Reading a nanobody interface on peptide methionine sulfoxide reductase

The target, peptide methionine sulfoxide reductase from Agrococcus jejuensis, has this sequence: MHHDDLDALVDRVPLGWSRHDVDGRAWGLTRVDHAEGRSSTIEGEELGGTGRMSANVWRTASGTHLKPCEMPAEQVLAVLRALPTTD

The starting nanobody is: QVQLVESGGGLVQAGGSLRLSCAASGASFRRRLMTWFRQAPGKEREFVAAVAWSSGGTTYLPSVKGRFTISRDNAKNTVYLQMSSLKPEDTAVYYCGGFFSSYDDPGVIRYYWGQGTQVTVSS

The two are predicted to dock like this:
């Protein structure tokens, strides 16, 4: 598990709603930041399917932390890892 | 089961203001994130604004930032979209949506949409 790259994974999700292909399936992701970007809420749904993801992300001096919302962290990370990287 | 009902739409002259409301009703769900989308005739649905329920964080479509404000009222189970400086290009059906977690089946997250409210901005 490579949680050290979490900032890069979160950066793949634009603020607001955006449509993404995740392993050939369409997903809608919504990102809302709080506390000047030190906290992010990300909610996702598979369009036309049943997949869901939900998490908060917190940025601290010691690092960035993923807080899944009532689901395994790997469920959230699998969606984020499938997104295209940003420059 | 959650029902979302939008209200507050109507006809308004350019430069005017409207406040849309989205009331949530139903059993045993907690709000996670609430959204507004809009759809003009012949166009795809367009994201407008979102609010994270617990933190109060917001984000906006760039073309409405500074003119529209999303807010929430916990006591009334209601999300608002205050629209100001309206332009004819804001004409659309506005839909409220939201992510909700289930009390009855923890870990189940559902997305619900309202039926929409029409906003028409005349020049």
């Amino acid at each position: 598990m490579h949680h050290d790259d979490l900032d890069a994974l979160v950066d793949r999700v634009p603020l607001g709603w955006s449509r993404h292909d995740v392993d050939g399936r369409a997903w809608g992701l919504t990102r809302v930041d709080h506390a000047e970007g030190r906290s992010s809420t990300i909610e996702g749904e598979e369009l036309g399917g049943t997949g869901r993801m939900s998490a908060n992300v917190w940025r601290t001096a010691s690092g960035t932390h993923l807080k899944p919302c009532e689901m395994p962290a790997e469920q959230v990370l699998a969606v984020l890892r499938a997104l295209p990287t940003t420059d | 089961q959650v029902q979302l009902v939008e209200s507050g739409g109507g006809l308004v002259q350019a430069g005017g203001s409207l406040r849309l409301s989205c009331a949530a009703s139903g059993a045993s769900f907690r709000r996670r994130l609430m959204t507004w989308f809009r759809q003009a005739p012949g166009k795809e649905r367009e994201f407008v604004a979102a609010v994270a329920w617990s933190s109060g964080g917001t984000t906006y479509l760039p073309s409405v930032k500074g003119r529209f404000t999303i807010s929430r009222d916990n006591a009334k189970n209601t999300v608002y979209l205050q629209m100001s400086s309206l332009k004819p290009e804001d004409t659309a059906v506005y839909y409220c949506g939201g992510f909700f977690s289930s009390y009855d089946d923890p870990g189940v997250i559902r997305y619900y949409w309202g039926q929409g409210t029409q906003v028409t901005v005349s020049s």

The site is mostly strand surface, where the target's Thr30, Val32, His34 and Thr41 lie near an acidic stretch from Glu43 to Glu45. A loop supplies the target's Glu70, and its Trp17 meets the nanobody framework. Numbering is sequential along each chain and follows no antibody scheme.

Every structure and binding effect here comes from computer prediction, not measurement. Each variant is built on, and compared with, the best design so far, called the incumbent.

Q: What happens with threonine in place of Ala52 and tyrosine in place of Thr59, both in CDR2?

A: Predicted affinity falls sharply. Ala52 rests against the target's Val32 and Thr41, while Thr59 only grazes the surface near target Leu15 and Gly16. Both replacements are larger and may crowd the interface, but the variant cannot be placed reliably enough to tell.

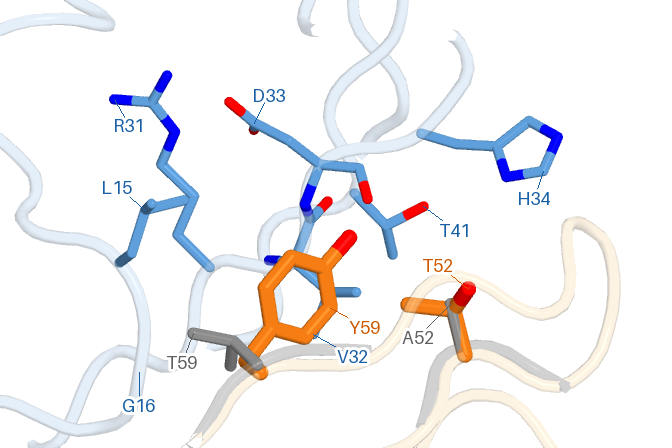
Thr52 and Tyr59 are overlaid on the earlier pose near target Leu15, Val32 and Thr41, with old side chains gray, new ones orange and target residues blue. Only one of the repeated predictions is pictured each time, with dashes for its possible hydrogen bonds; the text follows the consensus of the predictions, so the two can differ.

Q: How about glutamate in place of Phe99 and threonine in place of Ser101, in CDR3?

A: The variant underperforms badly in silico, with no dependable binding geometry. Phe99 lies along the target's Glu43, Gly44 and Glu45, where another negative charge would plausibly be repelled. The change at Ser101, which skims target Glu70, may also contribute.

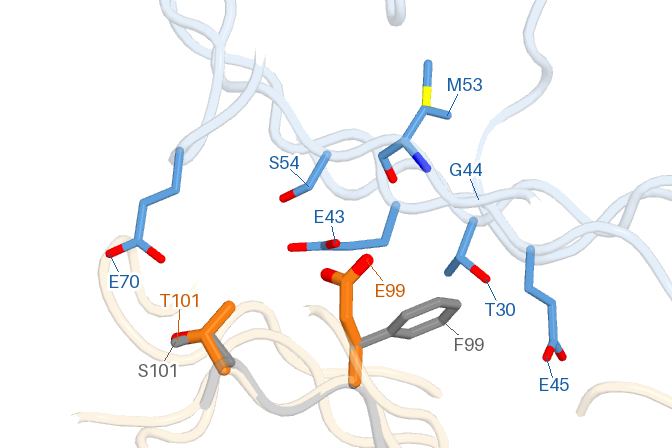
Glu99 and Thr101 are overlaid on the earlier pose beside target Glu43, Glu45 and Glu70.

Q: What does tyrosine in place of Gly57 do in CDR2?

A: The predicted effect is strongly negative, and the complex becomes uncertain. Gly57 sits lightly by the target's Val32, Asp33 and His34. The ring may not fit, or the loop may need a backbone shape that glycine adopts easily.

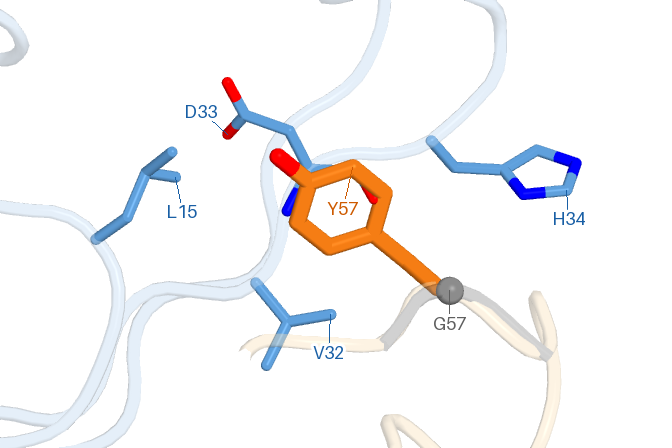
Tyr57 is overlaid on the earlier pose near target Val32, Asp33 and His34.

Q: What follows from asparagine in place of Leu33 in CDR1 and arginine in place of Ser101?

A: Predicted affinity decreases steeply, and no clear placement emerges. Leu33 presses against the target's Thr30 and Glu43, and a shorter, polar side chain probably covers them poorly. Arginine could in principle pair with target Glu70, but its effect cannot be separated.

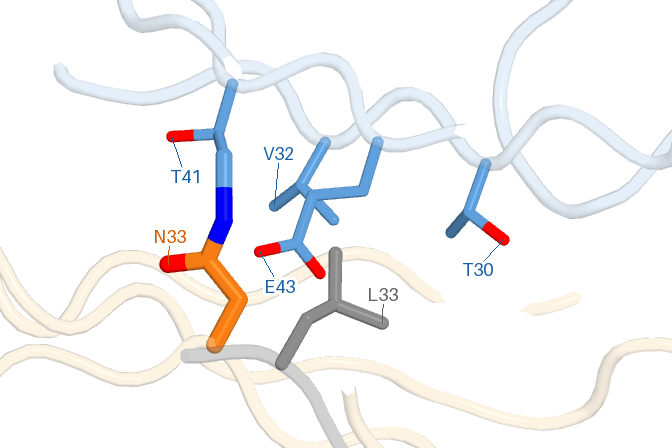
Asn33 is shown with target Thr30, Val32, Thr41 and Glu43.

Q: And isoleucine in place of Leu33, with glutamine in place of Gly107 in CDR3?

A: This variant outperforms the incumbent in silico and replaces it. Ile33 keeps leucine's contacts with target Thr30 and Glu43 and adds Val32 and Thr41, suggesting that a branch nearer the backbone fits this patch. Gln107, like the glycine, only brushes target Glu70. The contacts point to isoleucine, though neither change is tested alone.

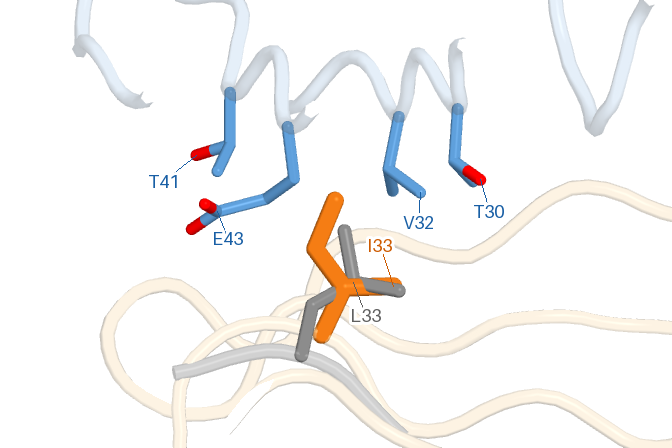
Ile33 is shown with target Thr30, Val32, Thr41 and Glu43.

Q: How does the design respond to serine in place of Thr58 and arginine in place of Thr59, in CDR2?

A: Predicted affinity drops a long way. Both threonines have only faint contact around the target's Val32, and the variant has no trustworthy position. Arginine might be unwelcome near target Arg31, but the contacts do not settle this.

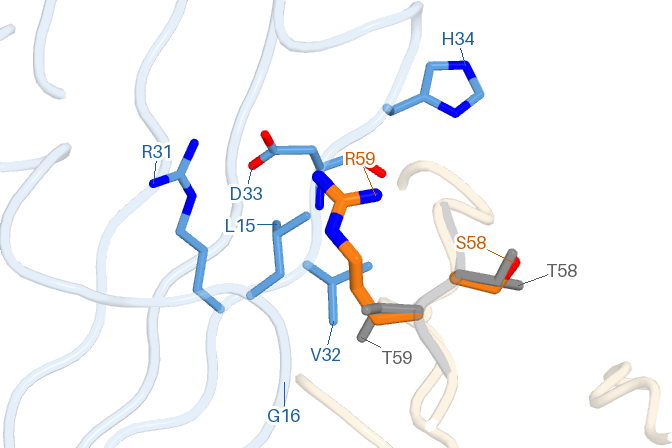
Ser58 and Arg59 are overlaid on the earlier pose near target Arg31, Val32 and Asp33.

Q: What comes of glycine in place of Ala50 in CDR2 and arginine in place of Ile109 in CDR3?

A: The effect is predicted to be heavily negative, leaving the binding arrangement unresolved. The backbone of Ile109 hydrogen-bonds to the target's Arg52, so an arginine could bring like charges together. Ala50 hardly reaches target Thr30 and Val32, though glycine might loosen the binder's own structure.

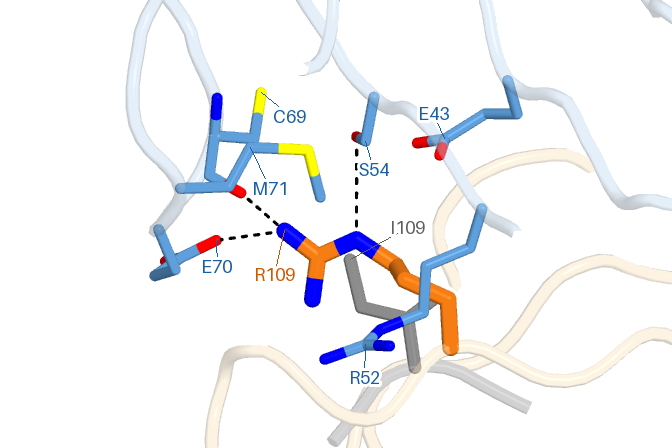
Arg109 is shown with target Arg52, Glu70 and Met71.

Q: What about histidine in place of Arg32 in CDR1 and leucine in place of Phe99?

A: Predicted affinity rises, and both changes join the incumbent. Arg32 lay against the target's Glu43 and Cys69; His32 keeps Cys69 and hydrogen-bonds to target Ser54. Leu99 retains target Glu43 and trades Gly44 and Glu45 for Arg52.

Elsewhere, the binder's Ser101 gains a hydrogen bond to target Glu70 and its Ile33 reaches target Ile42, while its Ser55 loses a backbone bond to target His34. The smaller side chains may let the binder settle differently, but the credit belongs to the pair.

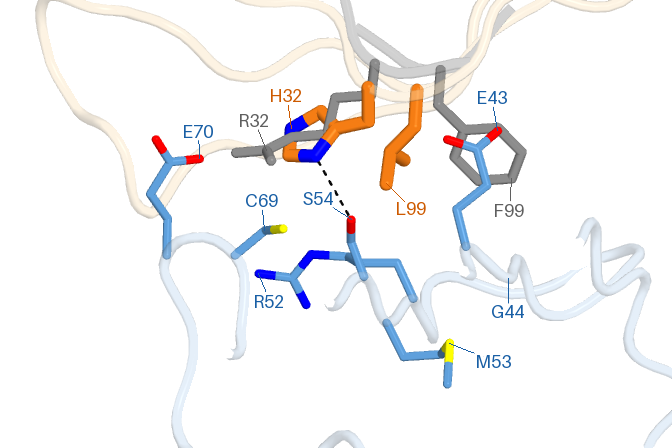
His32 and Leu99 are shown with target Glu43, Arg52, Ser54 and Cys69.

Q: What results from proline in place of Ile33 and threonine in place of Ser55 in CDR2?

A: In silico, the variant underperforms by a wide margin and finds no convincing fit. Ile33 makes a backbone hydrogen bond to target Glu43, and proline, lacking an amide hydrogen, could disrupt it. Threonine also adds bulk where Ser55 meets target His34.

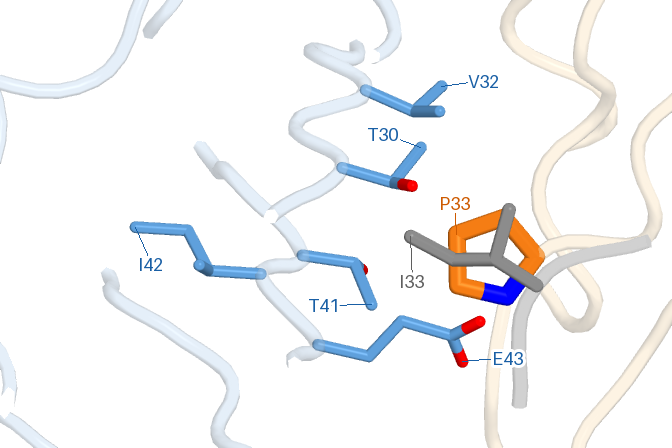
Pro33 is overlaid on the earlier pose near target Thr30, Thr41 and Glu43.

Q: How does histidine in place of Thr59 fare alongside methionine in place of Pro106 in CDR3?

A: Predicted affinity decreases greatly, and the binder's position is in doubt. Pro106 leans on target Glu70 and may stiffen CDR3, a job methionine would do poorly. Position 59 again receives a larger residue near target Leu15 and Gly16, so crowding is also possible.

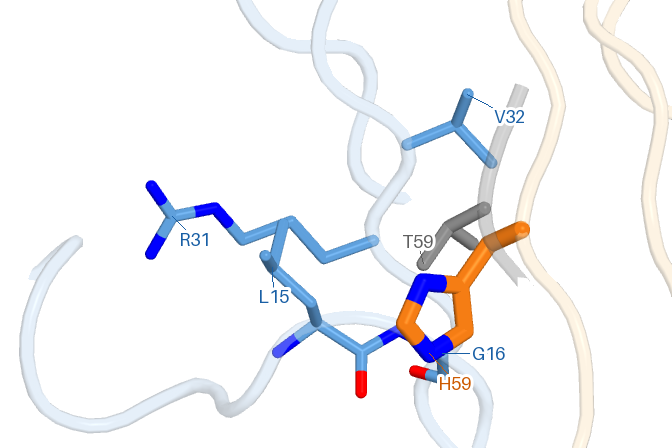
His59 is shown with target Leu15, Gly16, Arg31 and Val32.

Q: What is the effect of glycine in place of Ala52?

A: The predicted effect is positive, and this variant becomes the incumbent. Alanine rested on the target's Val32 and Thr41, whereas glycine only grazes Val32 and His34. However, the binder's Trp53 now lies against target His34, and its His32 contacts target Glu43, bonding there instead of to Ser54.

The gain comes despite losing the salt bridge from binder Arg30 to target Glu70 and the contact of binder Ile33 with target Ile42. Removing a methyl group probably gives the neighbors room or freedom to fit better.

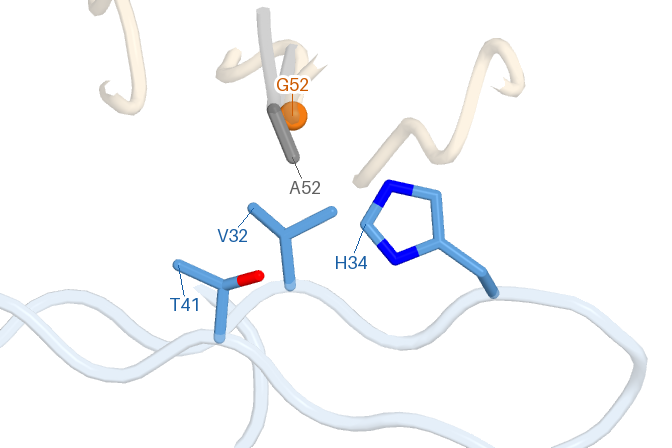
Gly52 is shown with target Val32, His34 and Thr41.

Q: What happens in CDR3 with tyrosine in place of Ser101 and lysine in place of Tyr111?

A: Predicted affinity falls substantially. Lys111 still lies against target Glu45 but forms no salt bridge, and Tyr101 engages target Glu70 as faintly as serine does. The binder's Trp53 loses its packing with target His34 and Trp58, and its Leu99 leaves target Arg52, suggesting a shift across the interface.

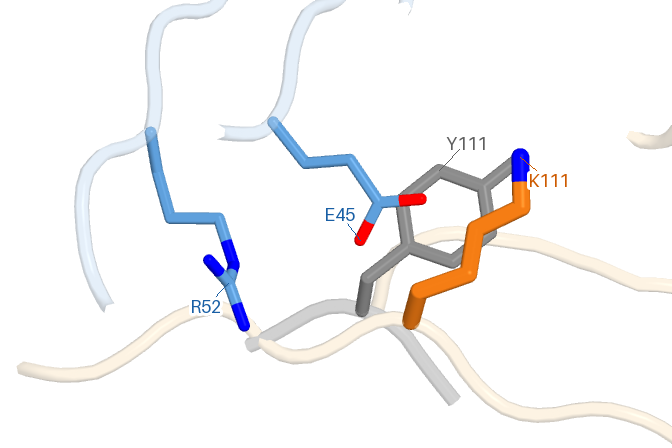
Lys111 is shown with target Glu45 and Arg52.

Q: What about proline in place of Ile33, together with aspartate in place of Ile109?

A: The variant greatly underperforms the incumbent in silico, and its placement is unreliable. Proline again threatens the backbone bond to target Glu43. Ile109 now rests on target Glu70, which would probably repel aspartate. Either change could be enough.

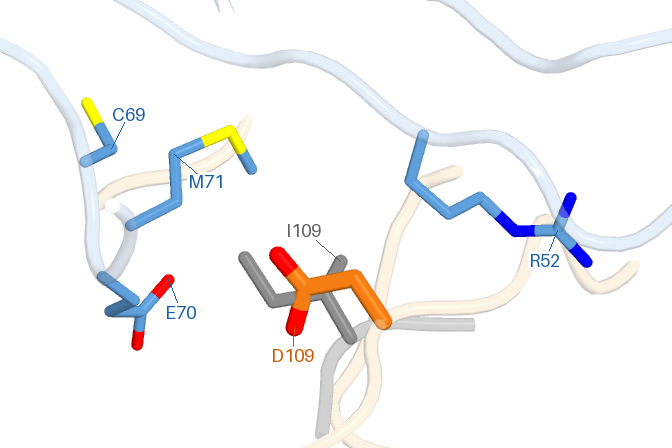
Asp109 is overlaid on the earlier pose near target Arg52, Glu70 and Met71.

Q: And tyrosine in place of Ile33, with valine in place of Ile109?

A: A large decrease in affinity is predicted, with no well-defined complex. Tyrosine may be too big for the space isoleucine fills among target Thr30, Val32, Thr41 and Glu43. Valine is a milder change, though it may shorten the reach to target Glu70.

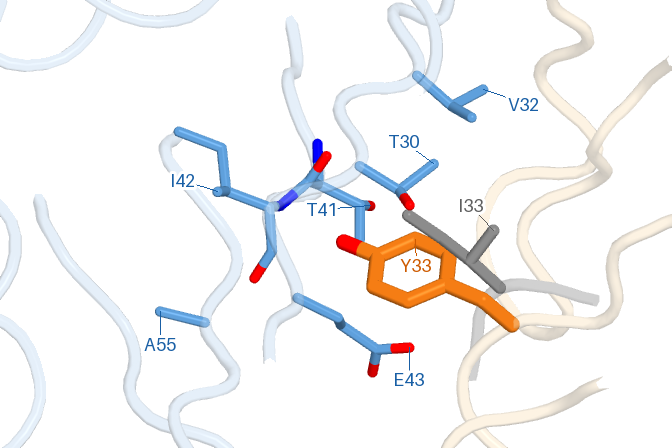
Tyr33 is overlaid on the earlier pose near target Thr30, Val32, Thr41 and Glu43.

Q: What do glycine in place of Ser101 and leucine in place of Tyr111 bring?

A: Their predicted effect is severely negative. Gly101 has no lasting contact with the target, and Leu111 exchanges tyrosine's packing against target Glu45 for a backbone hydrogen bond. The binder's Trp53, Leu99 and Ile109 lose links to target Thr41, Arg52 and Glu70, respectively. The aromatic ring may help position CDR3, though glycine could also loosen the loop.

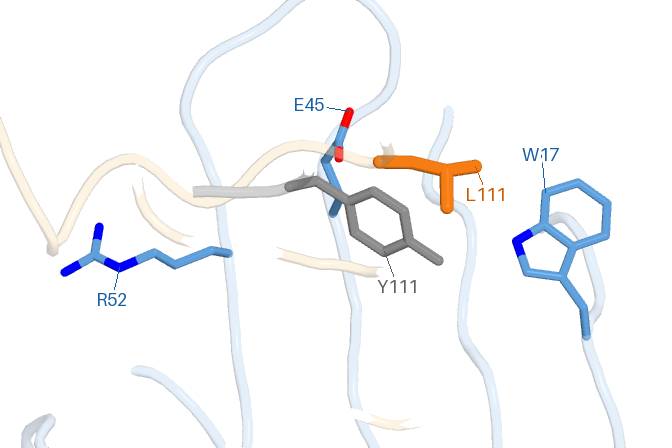
Leu111 is shown with target Trp17, Glu45 and Arg52.

Q: How does leucine in place of Ile33 combine with asparagine in place of Tyr111?

A: Predicted affinity falls far, and no credible arrangement remains. Leucine was tolerated in the starting design, although it covered less of the target than isoleucine. That casts suspicion on losing the ring against target Glu45, without isolating it.

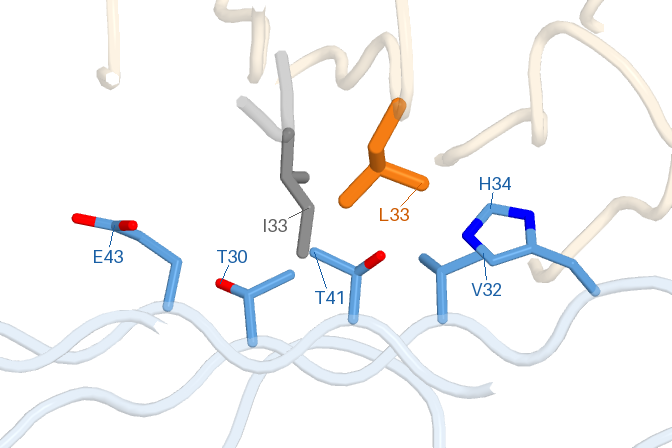
Leu33 is shown with target Thr30, Val32, Thr41 and Glu43.

Q: What follows from proline in place of Ala50 and aspartate in place of Gly52?

A: The variant underperforms markedly in silico and cannot be positioned with confidence. Both original residues sit lightly by target Val32. Proline may distort the binder's backbone, while aspartate puts bulk and charge beside a nonpolar side chain, where even alanine does less well than glycine.

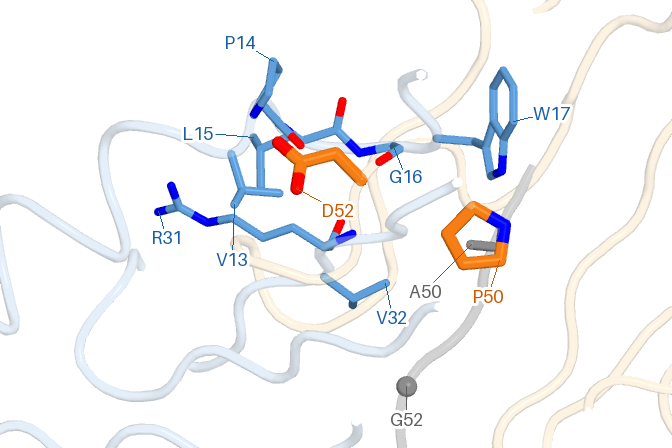
Pro50 and Asp52 are overlaid on the earlier pose near target Trp17, Arg31 and Val32.

Q: What happens with tyrosine in place of Trp53 in CDR2 and tyrosine in place of Leu99?

A: Predicted affinity decreases considerably, despite new hydrogen bonds. Tyr53 bonds to target His34 and Ser39 but gives up tryptophan's contact with Trp58 and its bonds to Thr41 and Asn56. Tyr99 bonds to the backbone of target Gly44 and Glu45 but leaves Arg52, and binder Ile109 loses target Glu70. The new bonds apparently do not repay these losses.

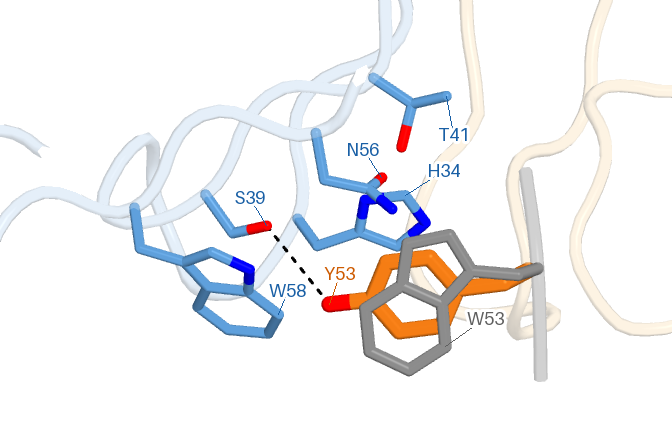
Tyr53 is shown with target His34, Ser39, Thr41, Asn56 and Trp58.

The best design overall carries His32, Ile33, Gly52, Leu99 and Gln107. It far outperforms the start in silico, and its interface is predicted with confidence.

Its sequence is: QVQLVESGGGLVQAGGSLRLSCAASGASFRRHIMTWFRQAPGKEREFVAAVGWSSGGTTYLPSVKGRFTISRDNAKNTVYLQMSSLKPEDTAVYYCGGLFSSYDDPQVIRYYWGQGTQVTVSS

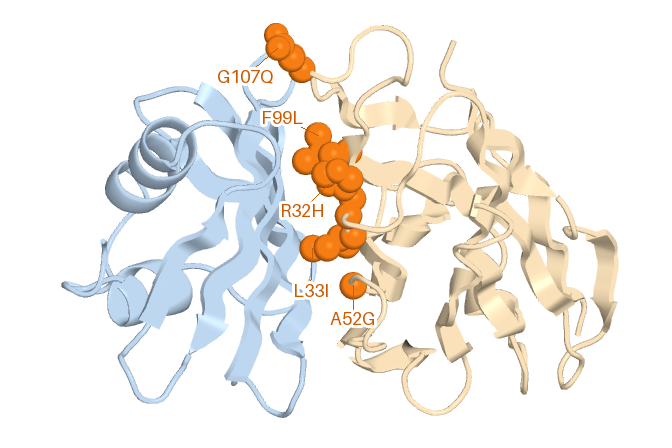
The final complex is shown with the target pale blue, the binder pale orange and side chains that differ from the start as orange spheres.

For this target, the predictions favor a compact, branched hydrophobic residue at binder position 33, covering target Thr30, Val32 and Thr41 while its backbone bonds to Glu43. They favor histidine at 32, bonding to target Glu43 and Glu70, together with leucine at 99 against target Glu43 and Arg52. Glycine at 52, the only gain traced to a single change, accompanies a Trp53 that spans target His34, Thr41, Asn56 and Trp58. The predictions also support keeping Ile109 against target Glu70 and Tyr111 against target Glu45. The framework's Phe37 and Phe47 meet target Trp17 but are never varied.

They disfavor tyrosine at binder position 57. More tentatively, since the evidence comes from paired changes, they argue against larger residues at 52 and 59, proline, asparagine or tyrosine at 33, acidic residues at 99 or 109 facing the target's glutamates, and removing the ring at 111.